# Designing a minibinder against a DUF1934 protein

The target is a DUF1934 domain-containing protein from Brevibacillus.

Target sequence: MQEVQVELTSRHKMYDEWQEDTHQYLGCCTQKGSDWYLTYKEQMEGAGEVNTVWKFSQQSISLLRQGAIQTKQRFQKGETDRTTYHSPHGIFSMEINVYKMKRNDENERPSVIQISYQLWLNEQYAGDHEISLQISWQ

Starting binder sequence: MKIKKSMLIIEGKEFNLNNEETTIIEVFINQAVQKGEDEFQLKYPPYTIEAKRDEGGKVKLRLISEDKEVPAKLKKYKEDNRLIFEIEAEE

Co-folded model of the target and the binder:
Amino acid sequence: MQEVQVELTSRHKMYDEWQEDTHQYLGCCTQKGSDWYLTYKEQMEGAGEVNTVWKFSQQSISLLRQGAIQTKQRFQKGETDRTTYHSPHGIFSMEINVYKMKRNDENERPSVIQISYQLWLNEQYAGDHEISLQISWQ
Amino acid sequence: MKIKKSMLIIEGKEFNLNNEETTIIEVFINQAVQKGEDEFQLKYPPYTIEAKRDEGGKVKLRLISEDKEVPAKLKKYKEDNRLIFEIEAEE
């Protein structure tokens, strides 16, 4: 298990406007077989802590969040994923359709992950979304 | 161009929104013009905002709090490169 610096940029466009957030975390990364696991803690203003686990496999990426947010998402290009998104503001059905995934490794370790997807909440279109995850190994 | 974090204002109380929360608000608002569930609730204590489609197919907003449950209206505007969603009781 190795400490890493994590920078997560998320952005979305539902109408004509992009919204973007960037967050930085101190995380832990470990390898199990051919899979890599990244864990870190998020703090949500007014809502509390979220324990976040990313799993990077050769075919897909999984995201598990527990705490103030509770959800389990699977990202796989060309696949539709359906799950439940629990938040302090409500519980929503969530559907994602991933149309672009890109992963760059450095020294055989994950370094940059980019995911582009369409999102629906409660069967309502919720825009075009992009996640950029940068992992800095020390 | 990047917009500063969005804000939800309910009866004068301000809630800063992150990207996920902004997405949720945008979906809540958009339900007024698209087919979907007949009822949708958004919780921002001490308030709950309800969007419900009436028998004529029009979406109505209600503001629910400990001491009232009344019709509500929504305003959407920009101020200082910040997208603002404002919800107030109808008079």

All structures and binding effects here are computed, and only experiments could confirm them.

## Around the target's H89 and F92

Round 1 makes three substitutions in the binder: I to N at position 3, Q to K at 34 and Y to F at 44. I3 grazes the target's W18 and Q19, Q34 grazes its Q124, and Y44 rests against its H89.

The variant is predicted to improve binding and becomes the incumbent. N3 stays peripheral, K34 settles against target N122, and F44 keeps the H89 contact without a hydroxyl. The new loop contact may help, but no substitution can be credited alone.

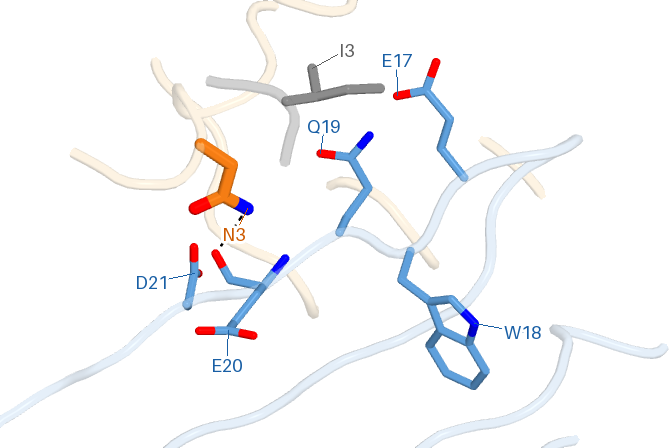
I to N at position 3 near target W18 and Q19, with the old side chain gray, the new one orange and target residues blue. In every panel, a dashed line is a polar contact in that particular model; the text counts only contacts that most of the models share.

Round 2 tries K to R at position 34, F to E at 44 and K to I at 78. The original residues meet the target's N122, H89 and E17 respectively, the last through a salt bridge.

This comes out far behind in the prediction. None of the replacements holds a lasting contact, so the cost probably comes from giving up several attachments at once.

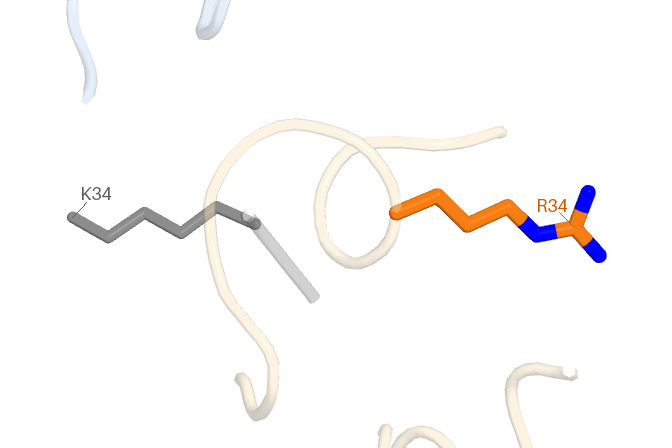
K to R at position 34, with the old binder overlaid on the new pose and no target residue near enough to draw.

Round 3 changes M to H at position 1, I to L at 24 and K to S at 43. M1 is off the interface, I24 lies against target F92, and K43 hydrogen-bonds to target H89 through its backbone.

Predicted binding is essentially unchanged, and the incumbent stays. L24 touches both F92 and H89, while S43 keeps the backbone bonds. Leucine seems an adequate hydrophobic substitute, and backbone pairing need not depend on a long side chain.

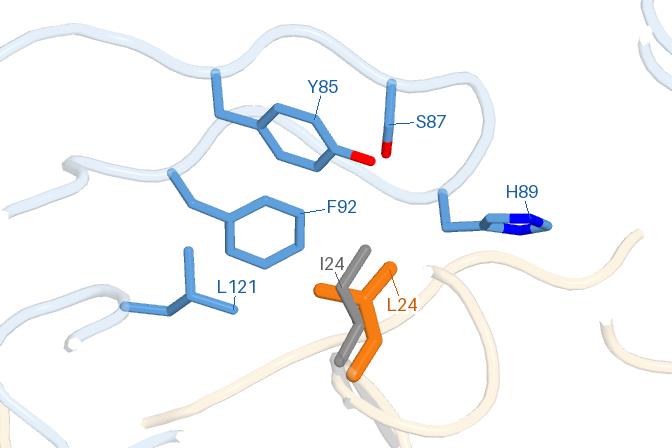
I to L at position 24, beside target H89 and F92.

Round 4 brings N to F at position 16, I to T at 24 and V to L at 27. N16 skims target E45, I24 meets F92, and V27 nestles among the target's L121, Q124 and A126.

The combination is expected to reduce affinity sharply. It yields no reliable bound arrangement, so new contacts cannot be read. A more polar residue at 24 and a bulkier one at 27 might both disturb the helix's fit.

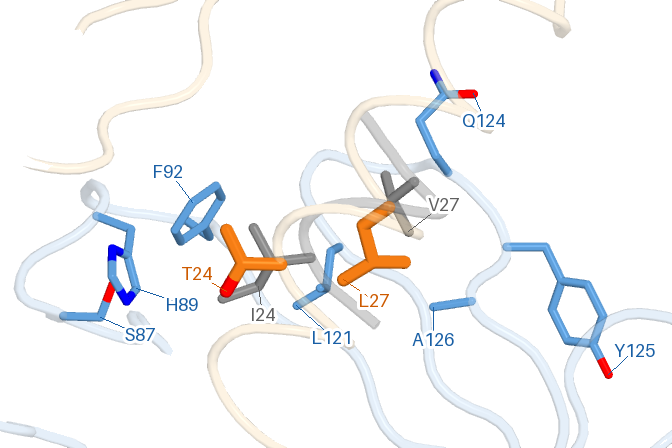
V to L at position 27 and I to T at 24, overlaid on the earlier pose near target F92, L121, Q124 and A126.

Round 5 substitutes I to Y at position 24, F to M at 40 and L to F at 83. I24 and F40 both lean on target F92, while L83 has no regular partner.

The prediction puts this far behind the incumbent. Y24 reaches the target's F92 and L121 and hydrogen-bonds to N122, and F83 finds target M14, but M40 loses contact. The additions may not repay the loss of the ring at 40, or tyrosine may be too bulky.

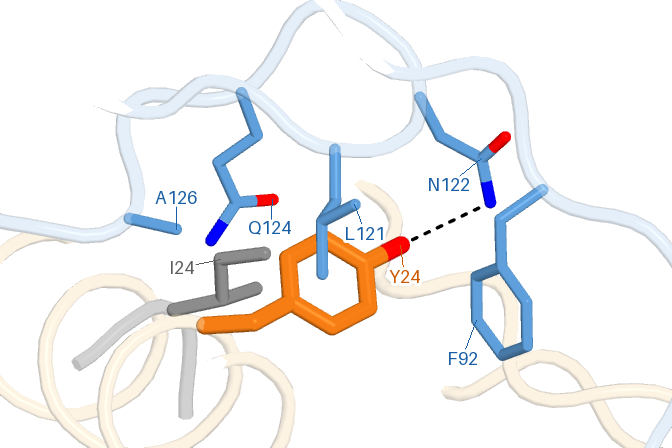
I to Y at position 24 near target F92, L121 and N122, with the old binder overlaid on the new pose.

## The helix between the target's H12 and R65

Round 6 tests K to N at position 4, E to K at 20 and E to L at 26. K4 brushes target Q19. Binder E20 forms a salt bridge with target R65 and a hydrogen bond with Y85, and E26 lies along the target's M14 and Y15.

These substitutions are predicted to impair binding severely. N4 and L26 keep similar contacts, but K20 merely rests on Y85. Reversing the charge near an arginine is the likeliest cause.

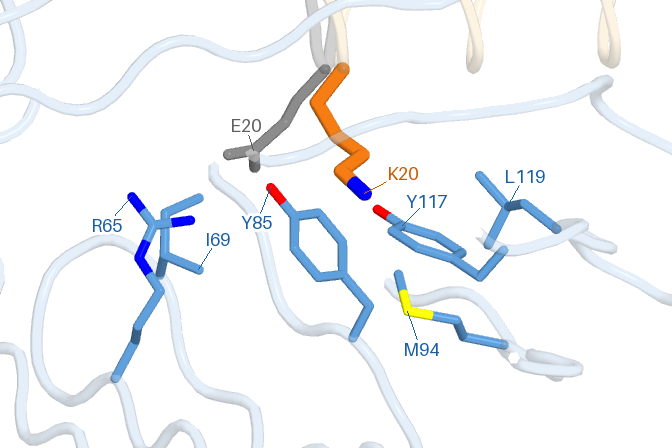
E to K at position 20, near target R65 and Y85.

Round 7 changes N to L at position 19, T to I at 23 and E to G at 66. N19 sits against the target's H12 and D21 and hydrogen-bonds to the backbone of its S10 and Q19. T23 touches target H129, and E66 is away from the interface.

This variant is expected to enhance affinity, and it takes over as incumbent. L19 spreads across the target's S10, H12, Q19 and D21, keeping a backbone bond to D21. I23 also lies against H12, G66 touches nothing, and binder K5 gains a salt bridge with target E45. Nonpolar side chains plausibly cover the histidine ring better, though their separate contributions are unknown.

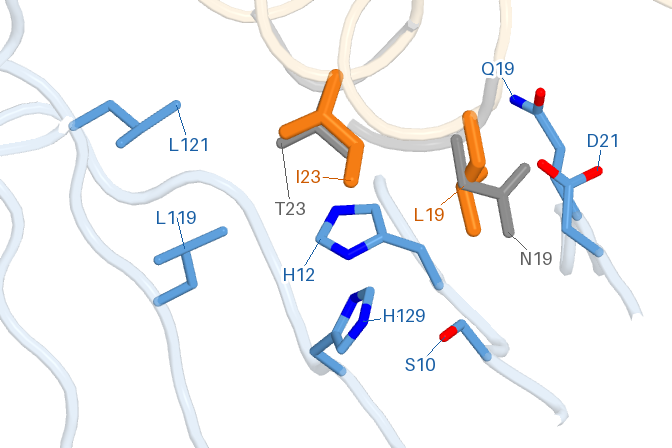
N to L at position 19 and T to I at 23, around target S10, H12, Q19, D21 and H129.

Round 8 introduces E to D at position 11, T to R at 22 and N to D at 81. Only T22 reaches the target, lightly, at Q19.

The design comes out behind in the prediction. R22 hydrogen-bonds to Q19 and both aspartates stay clear, but binder A32 and K34 let go of target N122. That distant loss may outweigh the new bond, although the contacts don't show why it happens.

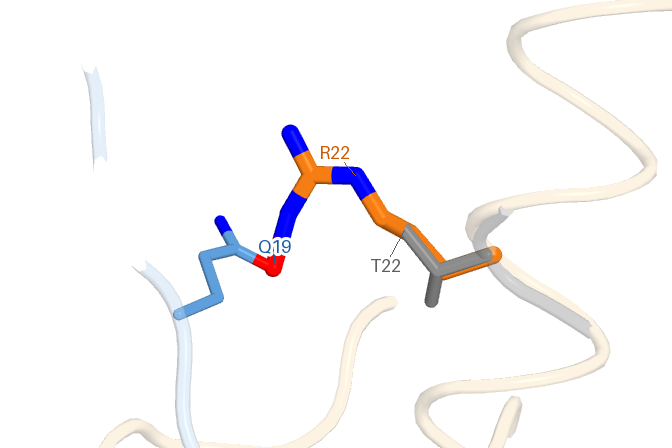
T to R at position 22, next to target Q19.

Round 9 makes L to E at position 19, E to D at 26 and K to S at 76. L19 covers the patch around target H12, E26 touches target M14 and hydrogen-bonds to Q19, and K76 grazes target Y15.

Affinity is expected to fall steeply. E19 hydrogen-bonds to target H23 but sits close to the negatively charged target D21. The shorter D26 loses its bond to Q19, and S76 makes no contact. The binder shifts, losing contacts at the target's N122 and F92, perhaps pushed by charge repulsion.

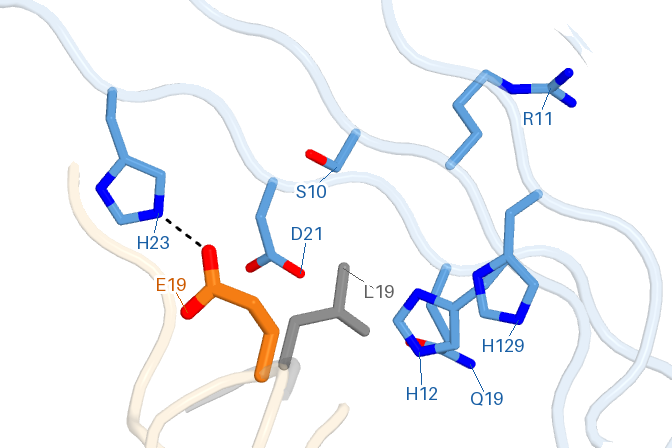
L to E at position 19, near target H12, D21 and H23.

## The surface from the target's Y85 to A126

Round 10 tries E to M at position 20, I to Q at 24 and L to I at 83. Binder E20 bonds to the target's R65 and Y85, though it also lies near the like-charged target E42. I24 meets F92, and L83 skims target Q19.

The set is predicted to impair binding. M20 fits among the target's Y85, F92, M94, L119 and H129, Q24 stays on F92, and I83 touches Q19. However, the salt bridge goes, as do binder F40's contact with F92 and the loop's hold on N122. Extra hydrophobic contact apparently cannot compensate.

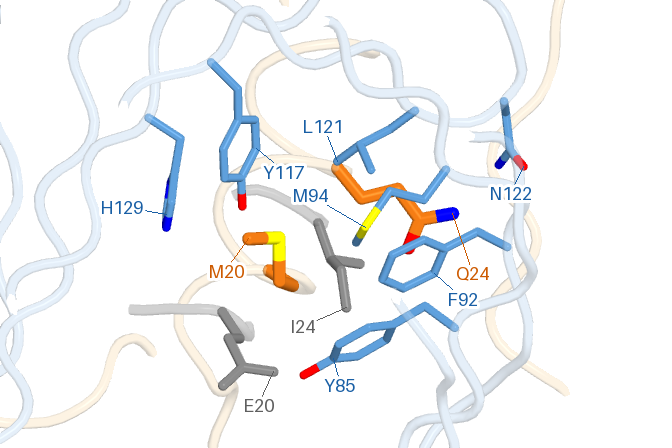
E to M at position 20 and I to Q at 24, among target Y85, F92, M94 and H129.

Round 11 swaps N to H at position 3, E to D at 21 and V to L at 27. N3 is now free of the target, E21 touches the target's M44 and hydrogen-bonds to H89, and V27 sits among L121, Q124 and A126.

In the prediction, this comes out behind. H3 only grazes the target. Binder D21 keeps the hydrogen bond but loses the snug contact with M44 and H89, and L27 no longer meets A126. Both positions may be sensitive to side-chain length.

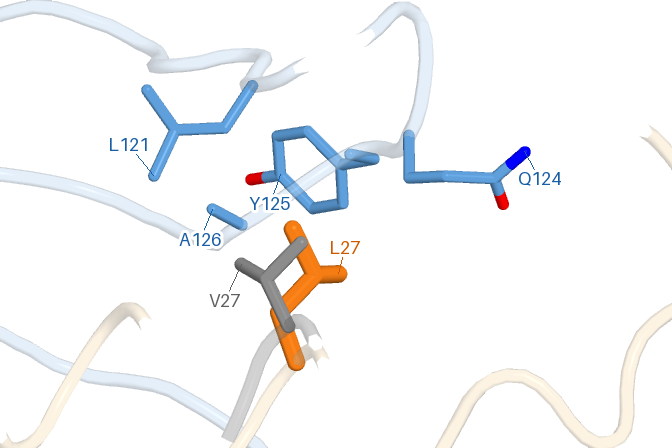
V to L at position 27, facing target L121, Q124 and A126.

Round 12 combines K to E at position 2, I to D at 24 and F to Y at 40. K2 has no partner, I24 and F40 share target F92, and F40 also touches target N122.

A large drop in affinity is expected. E2 stays unengaged, and Y40 leaves F92, only brushing N122. D24 touches F92 and hydrogen-bonds to target Y85, while binder E20 loses its own bond to that tyrosine. A carboxylate is probably costly to bury against this aromatic patch.

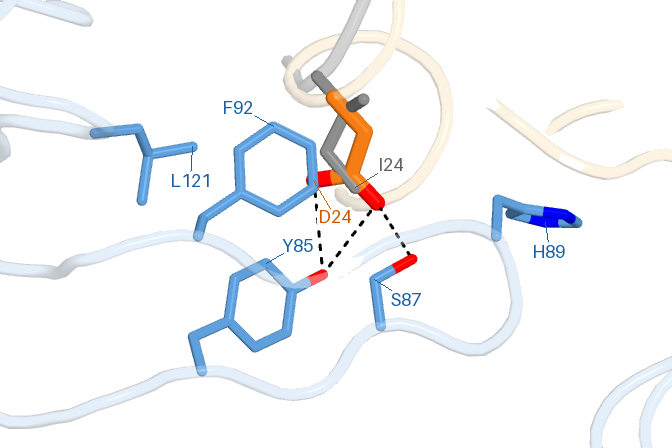
I to D at position 24, beside target Y85 and F92.

## The target's N122 loop and E17 edge

Round 13 changes K to R at position 34, F to L at 44 and K to Y at 76. K34 rests on target N122, F44 on target H89, and K76 just reaches target Y15.

The variant is predicted to impair binding substantially. R34 moves to target Q124, L44 makes only glancing contact with H89, and Y76 touches nothing. Binder A32 also loses its backbone bond to N122. As in round 2, arginine does not reproduce lysine's contact, and leucine seems a poor replacement for a flat ring.

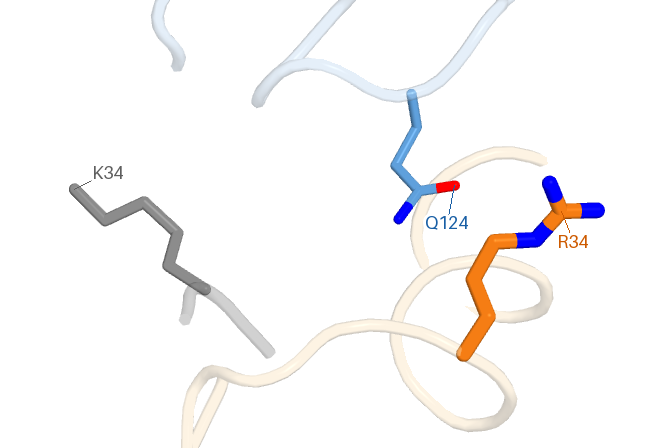
K to R at position 34 near target Q124, with the old binder overlaid on the new pose.

Round 14 tests K to L at position 35, K to F at 78 and L to A at 83. K35 and L83 skim the target's E123 and Q19 respectively, while K78 pairs with target E17.

This comes out well behind in the prediction. L35 and A83 lose touch, F78 only grazes E17, and the loop contacts with N122 disappear. Together with round 2, this suggests that the positive charge at 78 matters.

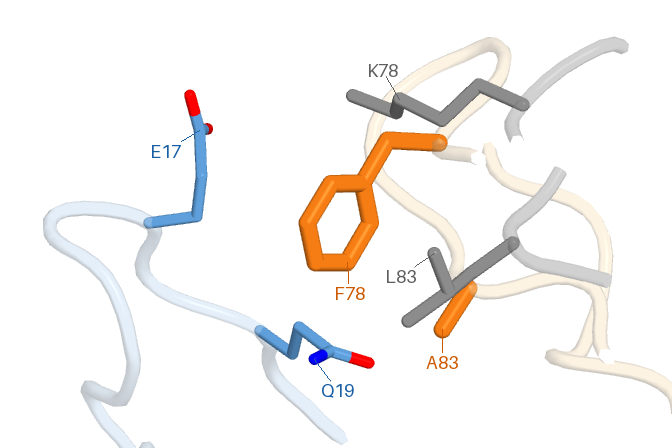
K to F at position 78 and L to A at 83, near target E17 and Q19.

## The helix and strand facing the target's H12 and H89

Round 15 makes K to E at position 2, I to T at 23 and F to H at 44. K2 is off the interface, I23 lies on target H12, and F44 on target H89.

The substitutions are expected to reduce affinity. E2 remains free, T23 hydrogen-bonds to H12 and touches target A126, and H44 stays against H89. Binder K5 loses its salt bridge to target E45, and N30 its hydrogen bond to target Y15. Both histidines may prefer less polar partners.

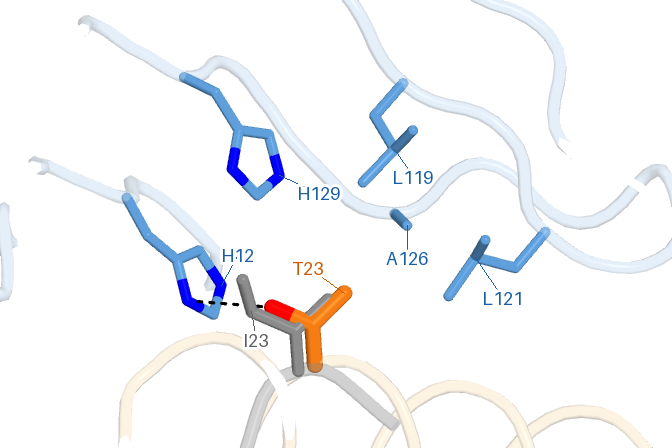
I to T at position 23, near target H12 and A126.

Round 16 introduces E to A at position 26, L to K at 42 and F to M at 44. E26 engages the target's M14 and Q19, L42 lies against its H89 and F92, and F44 also meets H89.

The design falls far behind in the prediction, with no dependable binding pose to inspect. Trimming the glutamate, adding charge beside F92 and removing the ring could each contribute.

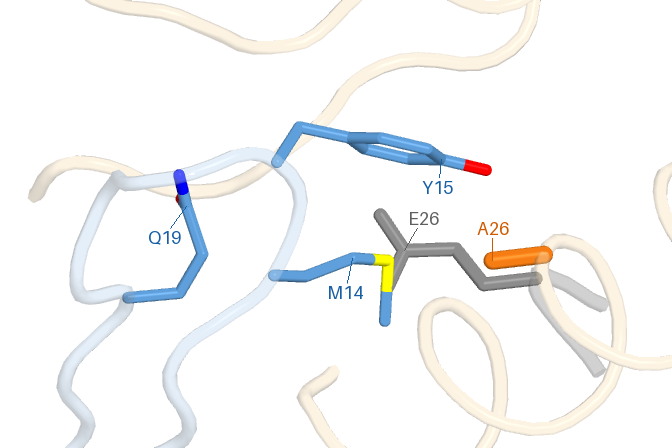
E to A at position 26, by target M14, Y15 and Q19.

Round 17 substitutes K to R at position 2, E to P at 20 and F to N at 44. K2 contacts nothing, binder E20 holds the target's R65 and Y85, and F44 rests on its H89.

This is predicted to impair binding greatly. R2 stays free, P20 only skims the target's D21 and Y85, and N44 hardly reaches H89. Proline cannot form the salt bridge and may strain the helix, while asparagine offers little surface to the histidine.

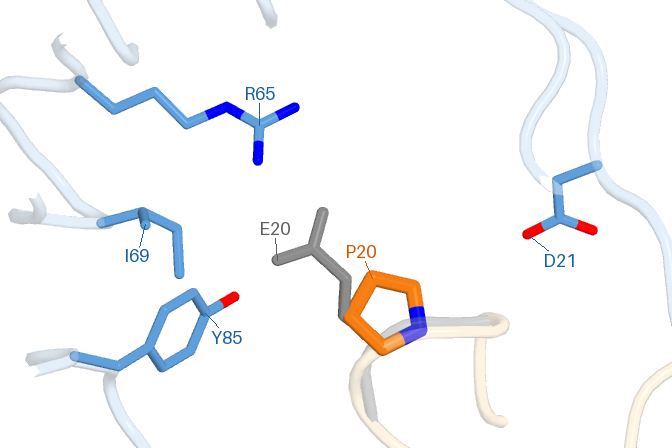
E to P at position 20, near target D21, R65 and Y85.

## What this target wants

The best design is the incumbent from round 7, which also carries the round 1 substitutions. It comes out far ahead of the start in the prediction, with a confidently modelled interface.

Final binder sequence: MKNKKSMLIIEGKEFNLNLEETIIIEVFINQAVKKGEDEFQLKFPPYTIEAKRDEGGKVKLRLISGDKEVPAKLKKYKEDNRLIFEIEAEE

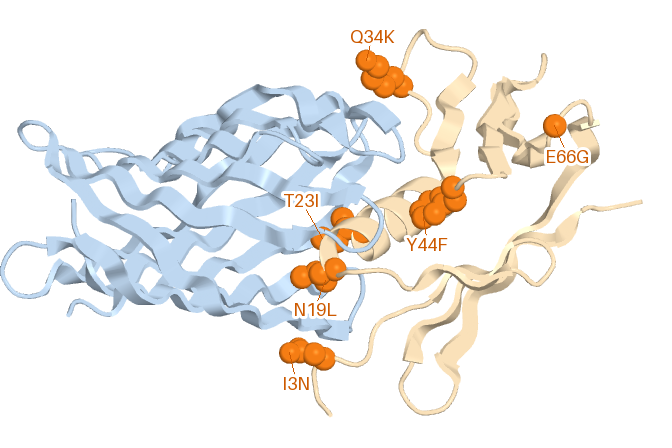
The final complex, with the target pale blue, the binder pale orange and side chains that differ from the start as orange spheres.

Because substitutions came in groups, preferences at single positions are inferences. Along the binder's helix, the predictions favor nonpolar L19 and I23 over the target's H12, isoleucine or leucine at 24 against F92, and compact V27 beside L121 and A126. On the strand, they favor F40, L42 and F44 around the target's F92 and H89, with the backbone at 43 bonded to H89.

Polar contacts frame this core. The predictions favor binder E20 for the target's R65 and Y85, full-length glutamates at 21 and 26 for its H89 and Q19, K78 for its E17, and K34 against its N122.

They argue against negative charge at binder positions 19 and 24, polar or aromatic residues at 24, and replacing the phenylalanines at 40 and 44. They also disfavor trading a salt bridge for hydrophobic contact, or gaining a local bond while losing hold of the target's N122 loop.